Designing a minibinder against a Burkholderiales dehydratase

A lone tryptophan marked one end of the binding site on this Burkholderiales dehydratase. Beside it lay a helix rich in small residues, and beyond that an exposed strand. Every structure and binding outcome described here was computed, not measured.

Target sequence: MQGEMHMLYFDDVQIGLPMVSRSHALNQNDMIAFARQWDPLPIHVDPVAACDTPVNGLIASGSHLAAIYALLSNDGLDPPMAGVASLRHELEILTPGRPGDVLTLTVTCLEKRPSGSKPDRGLVTMLSELNNQNGATVMRIRSLNMLYRRPGSAS

Starting 75-residue binder: GPRLRVDRPEYRIVAFARPAPDSPDPIIPVELETLDPNSPEVFVRSVIAAIEFARREGLSSDRITIDSRPLRRRR

Predicted complex (target, then binder):
């Protein structure tokens, strides 16, 4: 459908079809600033000290990656999802995020079902992957989300 | 038409770290009550707290779970 932007409702979600976000560039200054405030380990704040560790260089803090996931899932998809609630997130860090990485989120619905108790919404299980420019998954998120059904879709 | 209903449930956000795939029970560093379980700010704050706890306890923070459950009213 071409035309004006709309929300993605429960009814519009297709199981197995990935939605892809805009990209987000991960730069060193932002990584250090975030980590100084929230997770100030040497591997996140000190590029020189980080080279003397098993991760062999500066890496993004896990909370920074979670913030990027939240940004892209809420404001990086087109159209944006008509979210009611986020009920569960299971986050897994698989590959370090590094300065210069360009991160893109893919979101794929694994399961969906209408709400049994509230007819204006439904539940979706989403698999989200935050991938770098080389196609490696930096963070994987399995979530349970509630989305509104399209208004005016009364039976 | 249907009746208008005001439904303002409170949710408890539970964040915990699982340092390894075969870890025992999750360790819960954060429980928050919120009216908006869809808040990105609450989500990120919960992850921050879980990672900080894991760091303090010498645990891996590679696996974090954030769980939002409606508060059940008790008699």
């Amino acid at each position: 459908m071409q035309g004006e932007m709309h929300m993605l409702y429960f009814d519009d979600v297709q199981i197995g079809l990935p939605m892809v976000s805009r990209s987000h560039a991960l730069n060193q200054n932002d990584m250090i600033a975030f980590a100084r405030q929230w997770d100030p380990l040497p591997i996140h704040v000190d590029p020189v000290a980080a080279c003397d560790t098993p991760v062999n260089g500066l890496i993004a803090s896990g909370s920074h990656l979670a913030a990027i996931y939240a940004l892209l899932s809420n404001d990086g998809l087109d159209p944006p999802m008509a979210g009611v609630a986020s009920l569960r997130h299971e986050l897994e860090i698989l590959t370090p995020g590094r300065p210069g990485d360009v991160l893109t989120l893919t979101v794929t619905c694994l399961e969906k079902r209408p709400s049994g108790s509230k007819p204006d919404r439904g539940l979706v299980t989403m698999l989200s992957e935050l991938n770098n420019q080389n196609g490696a998954t930096v963070m994987r998120i399995r979530s349970l989300n509630m989305l509104y059904r399209r208004p005016g879709s009364a039976s | 038409g249907p009746r208008l209903r005001v439904d303002r449930p409170e949710y408890r956000i539970v964040a915990f770290a699982r340092p390894a795939p075969d870890s025992p029970d999750p360790i819960i560093p954060v429980e928050l009550e919120t009216l908006d379980p869809n808040s990105p700010e609450v989500f990120v704050r919960s992850v921050i707290a879980a990672i900080e706890f894991a760091r303090r306890e010498g645990l891996s923070s590679d696996r974090i779970t954030i769980d939002s459950r409606p508060l059940r009213r008790r008699r």

The binder laid its first helix against the target's helical face and paired its fourth strand with the target strand from Leu87 to Ile93. Below, substitutions belong to the binder, and the residues they touch belong to the target.

Pro37Leu/Arg63Gln replaced a loop proline that grazed Ala85 and Ser86 and a strand arginine that grazed Leu91 and Glu92. With these in place, the binder was predicted to underperform the starting design. Leu37 packed against Ser86 and Leu87, and Gln63 against Glu92. However, binder Ser68 lost a hydrogen bond to Ser86, and binder Arg69 approached the like-charged Arg88, which may have outweighed the added packing.

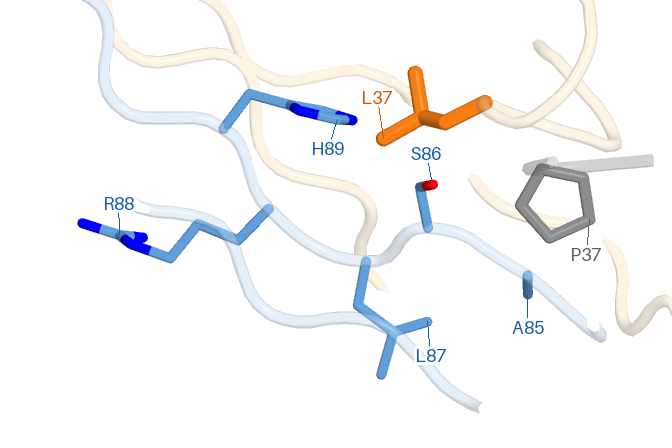
Pro37Leu near target Ala85 to His89, with the old side chain gray, the new one orange and target residues blue. The close-ups each come from a single predicted structure, whose polar contacts are dashed; some don't hold up in repeat predictions, and the text doesn't count them.

Tyr11Arg/Val44Ala changed a tyrosine with no steady contact and a helix valine resting on Ala67. The pair pushed predicted binding sharply downward. Ala44 still touched Ala67, while Arg11 only brushed Ala85 and Leu87. Thinner helix packing or crowding of positive charge, with binder Arg69 again near Arg88, could have been responsible.

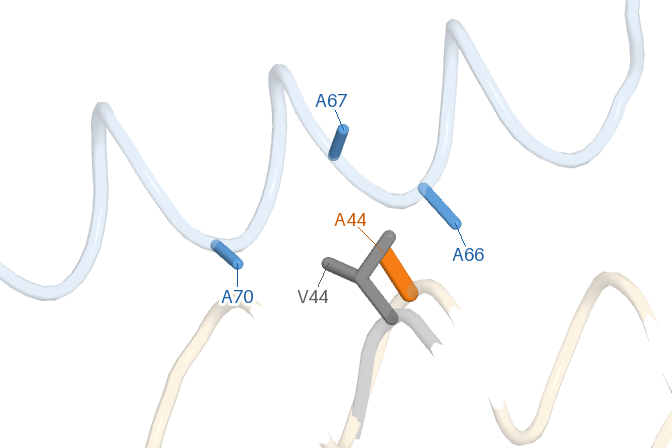
Val44Ala with target Ala66, Ala67 and Ala70.

Arg55Asn/Asp62Arg altered a helix arginine that touched Leu41 and formed a salt bridge with Asp39, and a loop aspartate backbone-bonded to Ile93. The modelled interaction benefited, and this became the current lead. Asn55 hydrogen-bonded to Asp39 and stayed against Leu41. Arg62 kept the backbone bond, added packing and another hydrogen bond to Ile93, and formed a salt bridge with Glu92. Replacing an acid near that glutamate plausibly helped, though neither substitution was tested alone.

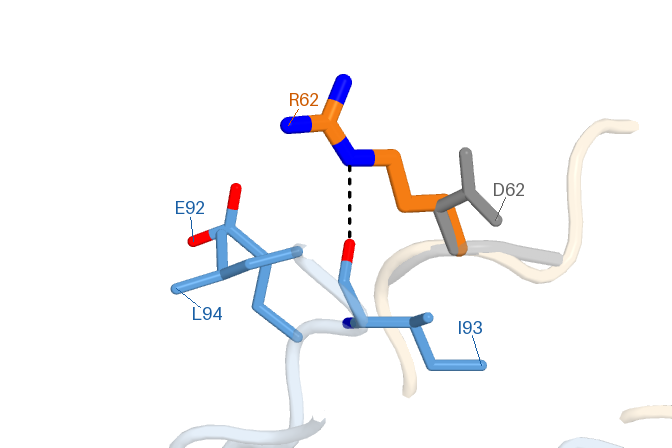
Asp62Arg with target Glu92, Ile93 and Leu94.

Phe43Ile/Arg62Ala removed that arginine and a helix phenylalanine nestled among Ala66, Tyr69, Ala70, His89 and Leu91. These substitutions were expected to lower affinity greatly. Ile43 reached only Ala70, and Ala62 scarcely met the strand. The smaller side chains probably loosened both the pocket and the end of the strand pairing.

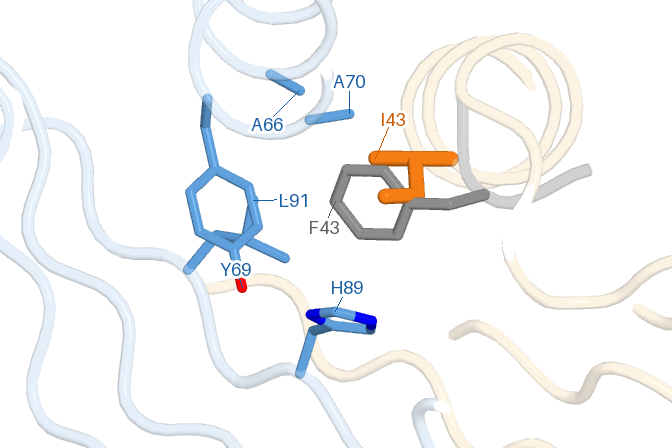
Phe43Ile with target Ala66, Tyr69, Ala70, His89 and Leu91.

Arg63Glu/Ile66Ala changed an arginine now salt-bridged to Glu92 and a strand isoleucine that packed on and backbone-bonded to His89. Predicted binding was far lower, and no reliable bound arrangement emerged. Repulsion from Glu92 and alanine's weaker preference for strands were possible causes, but there were no contacts to check.

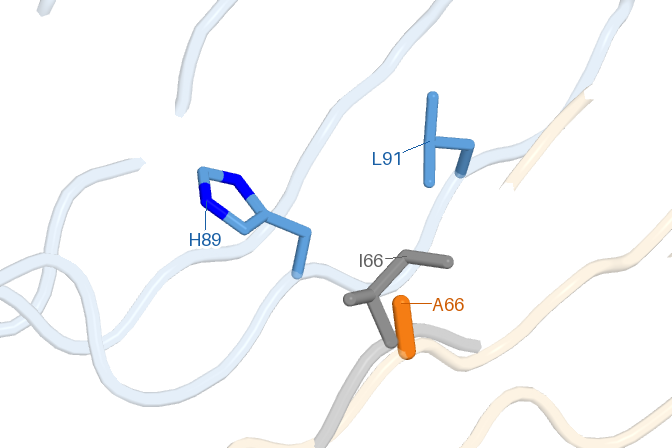
Ile66Ala with target His89 and Leu91.

Pro29Val/Asn38Leu replaced a proline with no steady contact and a loop asparagine that lay on Gly83, Val84 and Ala85, hydrogen-bonding to Gly83 and Ser86. The modelled binder appeared to outbind the current lead by a wide margin and took its place. Leu38 covered the same three residues without those hydrogen bonds, suggesting that this nonpolar patch preferred a hydrophobic partner. Val29 made no steady contact, though it might have helped through the fold.

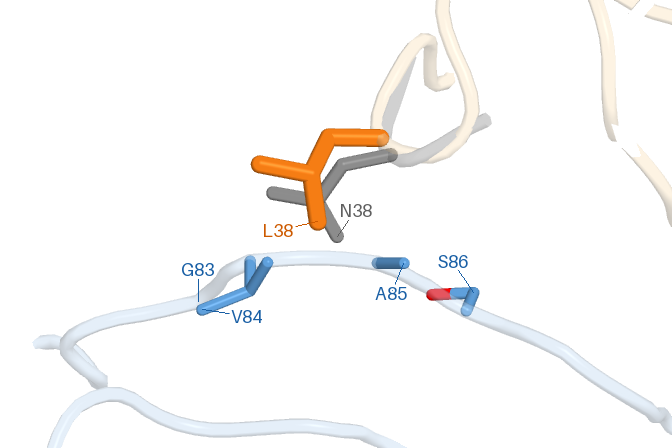
Asn38Leu with target Gly83, Val84, Ala85 and Ser86.

Ile48Met/Ile51Val changed two helix residues, the first against Trp38 and the second against Gly62 and Ser63. Basically, predicted binding went nowhere, and the lead was kept. Met48 touched Phe34 as well as Trp38, while Val51 shifted to Asp39. This end of the helix seemed tolerant of different nonpolar shapes.

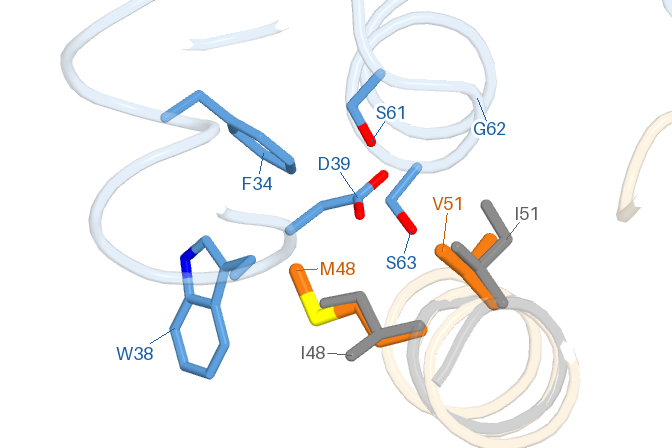
Ile48Met and Ile51Val with target Phe34, Trp38, Asp39, Gly62 and Ser63.

Val44Ile/Thr65Val altered the valine on Ala67 and a strand threonine that skimmed Arg88, His89 and Glu90. The computed interaction was essentially unaffected. Ile44 extended to Ala70 and Val65 packed on Glu90, so there was evidently room for more packing but little reward.

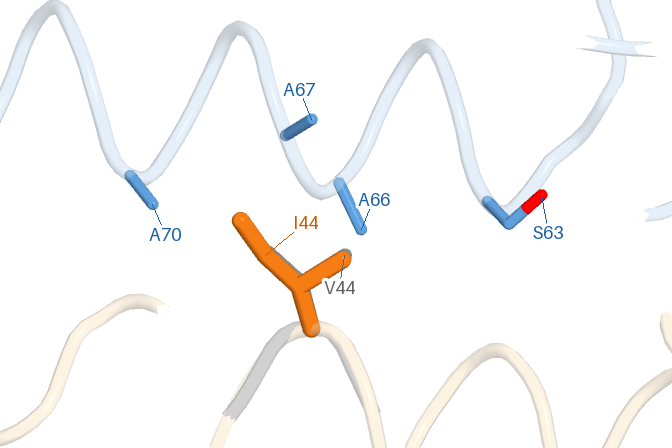
Val44Ile with target Ser63, Ala66, Ala67 and Ala70.

Leu38Asn/Thr65Pro restored asparagine over the Gly83 to Ala85 patch and put proline in place of that lightly touching threonine. This was expected to lower affinity severely. Asn38 only hydrogen-bonded to the Val84 backbone, Pro65 had no steady contact, and the binder shifted, bringing its residues 18, 27 and 28 against the target strand. Proline lacks a backbone amide hydrogen and distorts strands, so it may have compounded the loss of leucine.

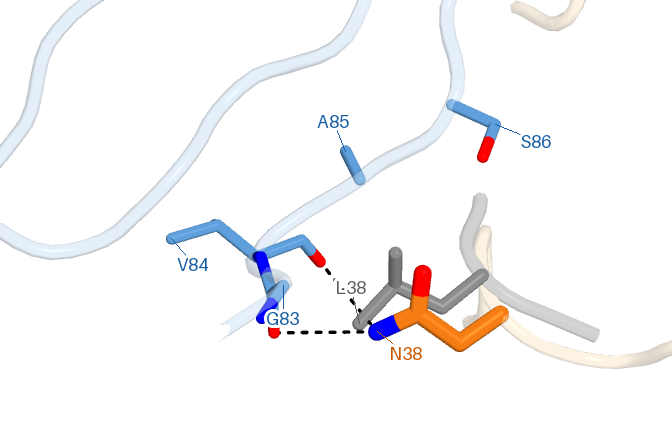
Leu38Asn with target Gly83, Val84, Ala85 and Ser86.

Val44Ile/Arg62Lys revisited the valine on Ala67 and the arginine, which in this lead hydrogen-bonded to Ile93 but no longer bridged to Glu92. Predicted binding was steady. Ile44 again reached Ala70, and Lys62 kept just the backbone pairing with Ile93. Arginine's extra hydrogen bond seemed dispensable.

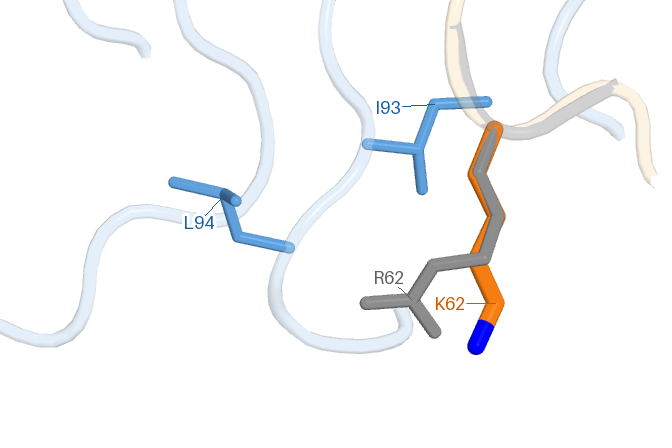
Arg62Lys with target Ile93 and Leu94.

Pro40Val/Thr65Glu replaced a helix proline that brushed Ala70 and Asn74 and the threonine skimming Arg88 to Glu90. In the model, this binder appeared to match the current lead. Val40 packed on Ala70, although binder Phe43 lost touch with Leu91. Glu65 formed a salt bridge with Arg88 but also sat beside Glu90, so attraction and repulsion may have cancelled.

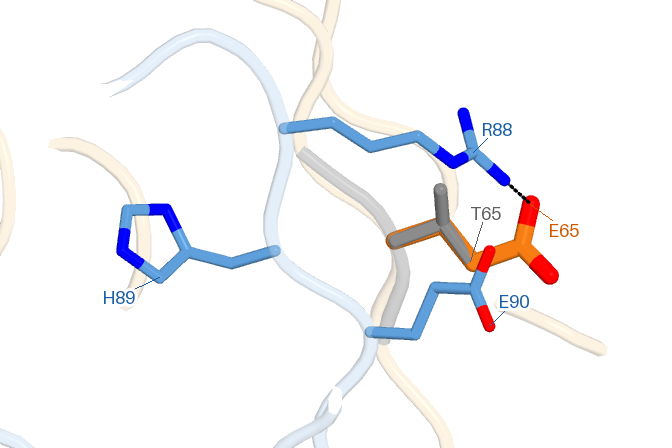
Thr65Glu with target Arg88, His89 and Glu90.

Arg63Lys/Asp67Glu changed an arginine that now only grazed Leu91 and Glu92 and an aspartate salt-bridged to Arg88. Predicted binding hardly moved. Lys63 bridged to Glu92, and Glu67 kept the Arg88 bridge while adding packing. Charge probably mattered more here than the exact side chain.

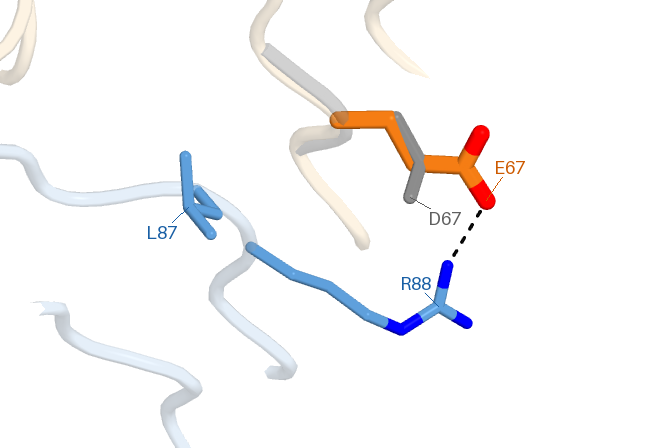
Asp67Glu with target Leu87 and Arg88.

Leu38Gly/Ile66Asn removed the leucine covering Gly83 to Ala85 and the isoleucine paired with His89. The modelled interaction suffered badly. The binder sat differently, with Gly38 just brushing Asn74 and Asn66 making no steady contact. Losing both hydrophobic cover and a strand-favoring residue likely undid the original fit.

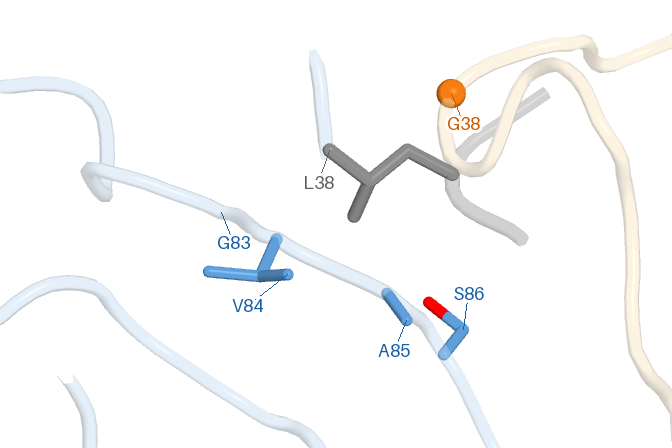
Leu38Gly with target Gly83, Val84, Ala85 and Ser86.

Phe43Ile/Ile64His changed the pocket phenylalanine and a strand isoleucine backbone-bonded to Leu91. The pair was expected to lower affinity steeply. His64 kept that bond and packed on Leu91, but Ile43 touched only His89. Both designs with Ile43 lost most of the pocket contacts, which pointed to a need for the large ring, although each carried a second substitution.

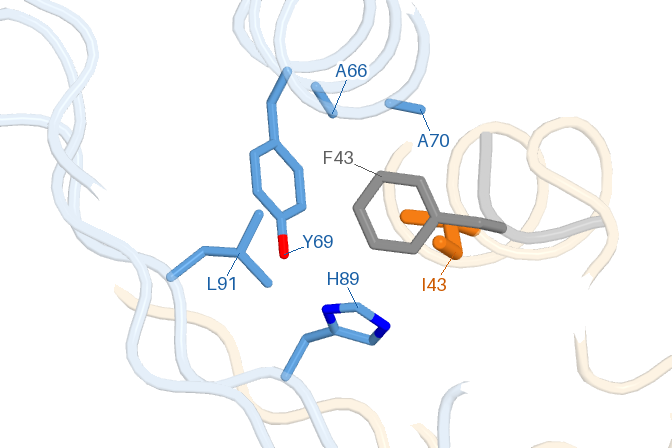
Phe43Ile with target Ala66, Tyr69, Ala70, His89 and Leu91.

Leu38Ile/Val47Thr altered the leucine on the Gly83 to Ala85 patch and a helix valine against Ser63 and Ala66. Predicted binding stayed about level. Ile38 covered the same patch, consistent with a preference for hydrophobic bulk. Thr47, shaped much like valine, stayed on Ala66 and hydrogen-bonded to Ser63.

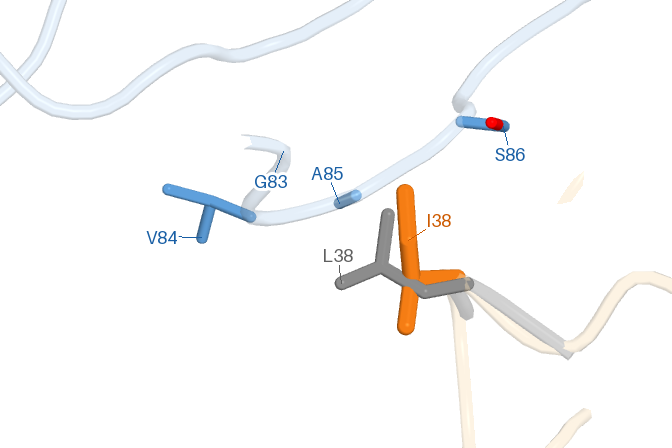
Leu38Ile with target Gly83, Val84, Ala85 and Ser86.

Ile51Gly/Thr65Val removed the side chain lying on Gly62 and Ser63 and replaced the threonine skimming Arg88 to Glu90. The modelled binder appeared to match the current lead. Gly51 made no steady contact, while Val65 again packed on Glu90. Since Val65 had brought no evident gain earlier, Ile51 probably contributed little.

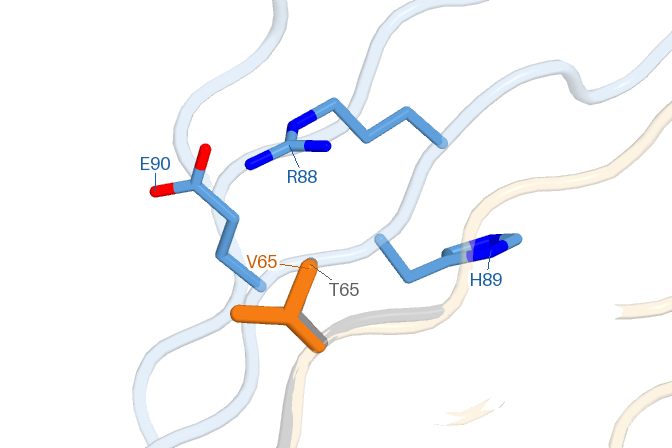
Thr65Val with target Arg88, His89 and Glu90.

The best design overall was therefore the lead carrying Pro29Val/Asn38Leu/Arg55Asn/Asp62Arg. It was predicted to bind far better than the start, through a confidently modelled interface.

Final binder: GPRLRVDRPEYRIVAFARPAPDSPDPIIVVELETLDPLSPEVFVRSVIAAIEFANREGLSSRRITIDSRPLRRRR

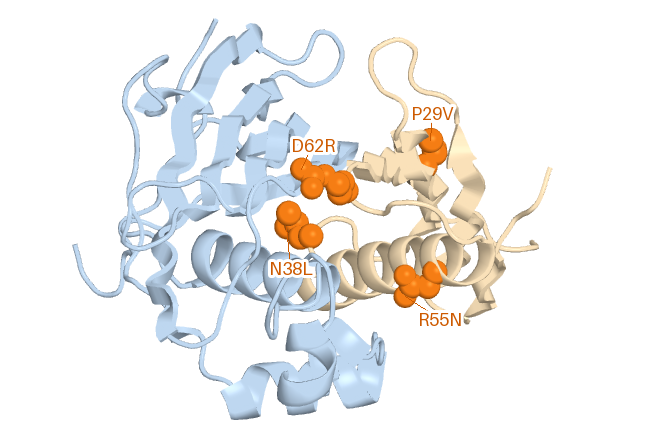
The whole final complex, with the target pale blue, the binder pale orange and side chains that differ from the start as orange spheres.

With the caution that substitutions always came in pairs, the predictions favored two hydrophobic anchors on the binder: leucine or isoleucine at 38 over target Gly83 to Ala85, and phenylalanine at 43 among Ala66, Tyr69, Ala70, His89 and Leu91. They also favored unbroken backbone pairing from binder positions 62, 64, 66 and 68 to target Ile93, Leu91, His89 and Leu87, with isoleucine retained at 64 and 66. Basic residues suited binder positions 62 and 63 near Glu92, an acid suited 67 opposite Arg88, and Asn55 served beside Asp39. Valine or isoleucine fitted at 44, while 40, 47, 48 and 51 were forgiving. The changes to avoid were small or polar residues at 38 and 66, smaller side chains at 43 and 44, proline within the paired strand, and like charges facing Arg88 or Glu92.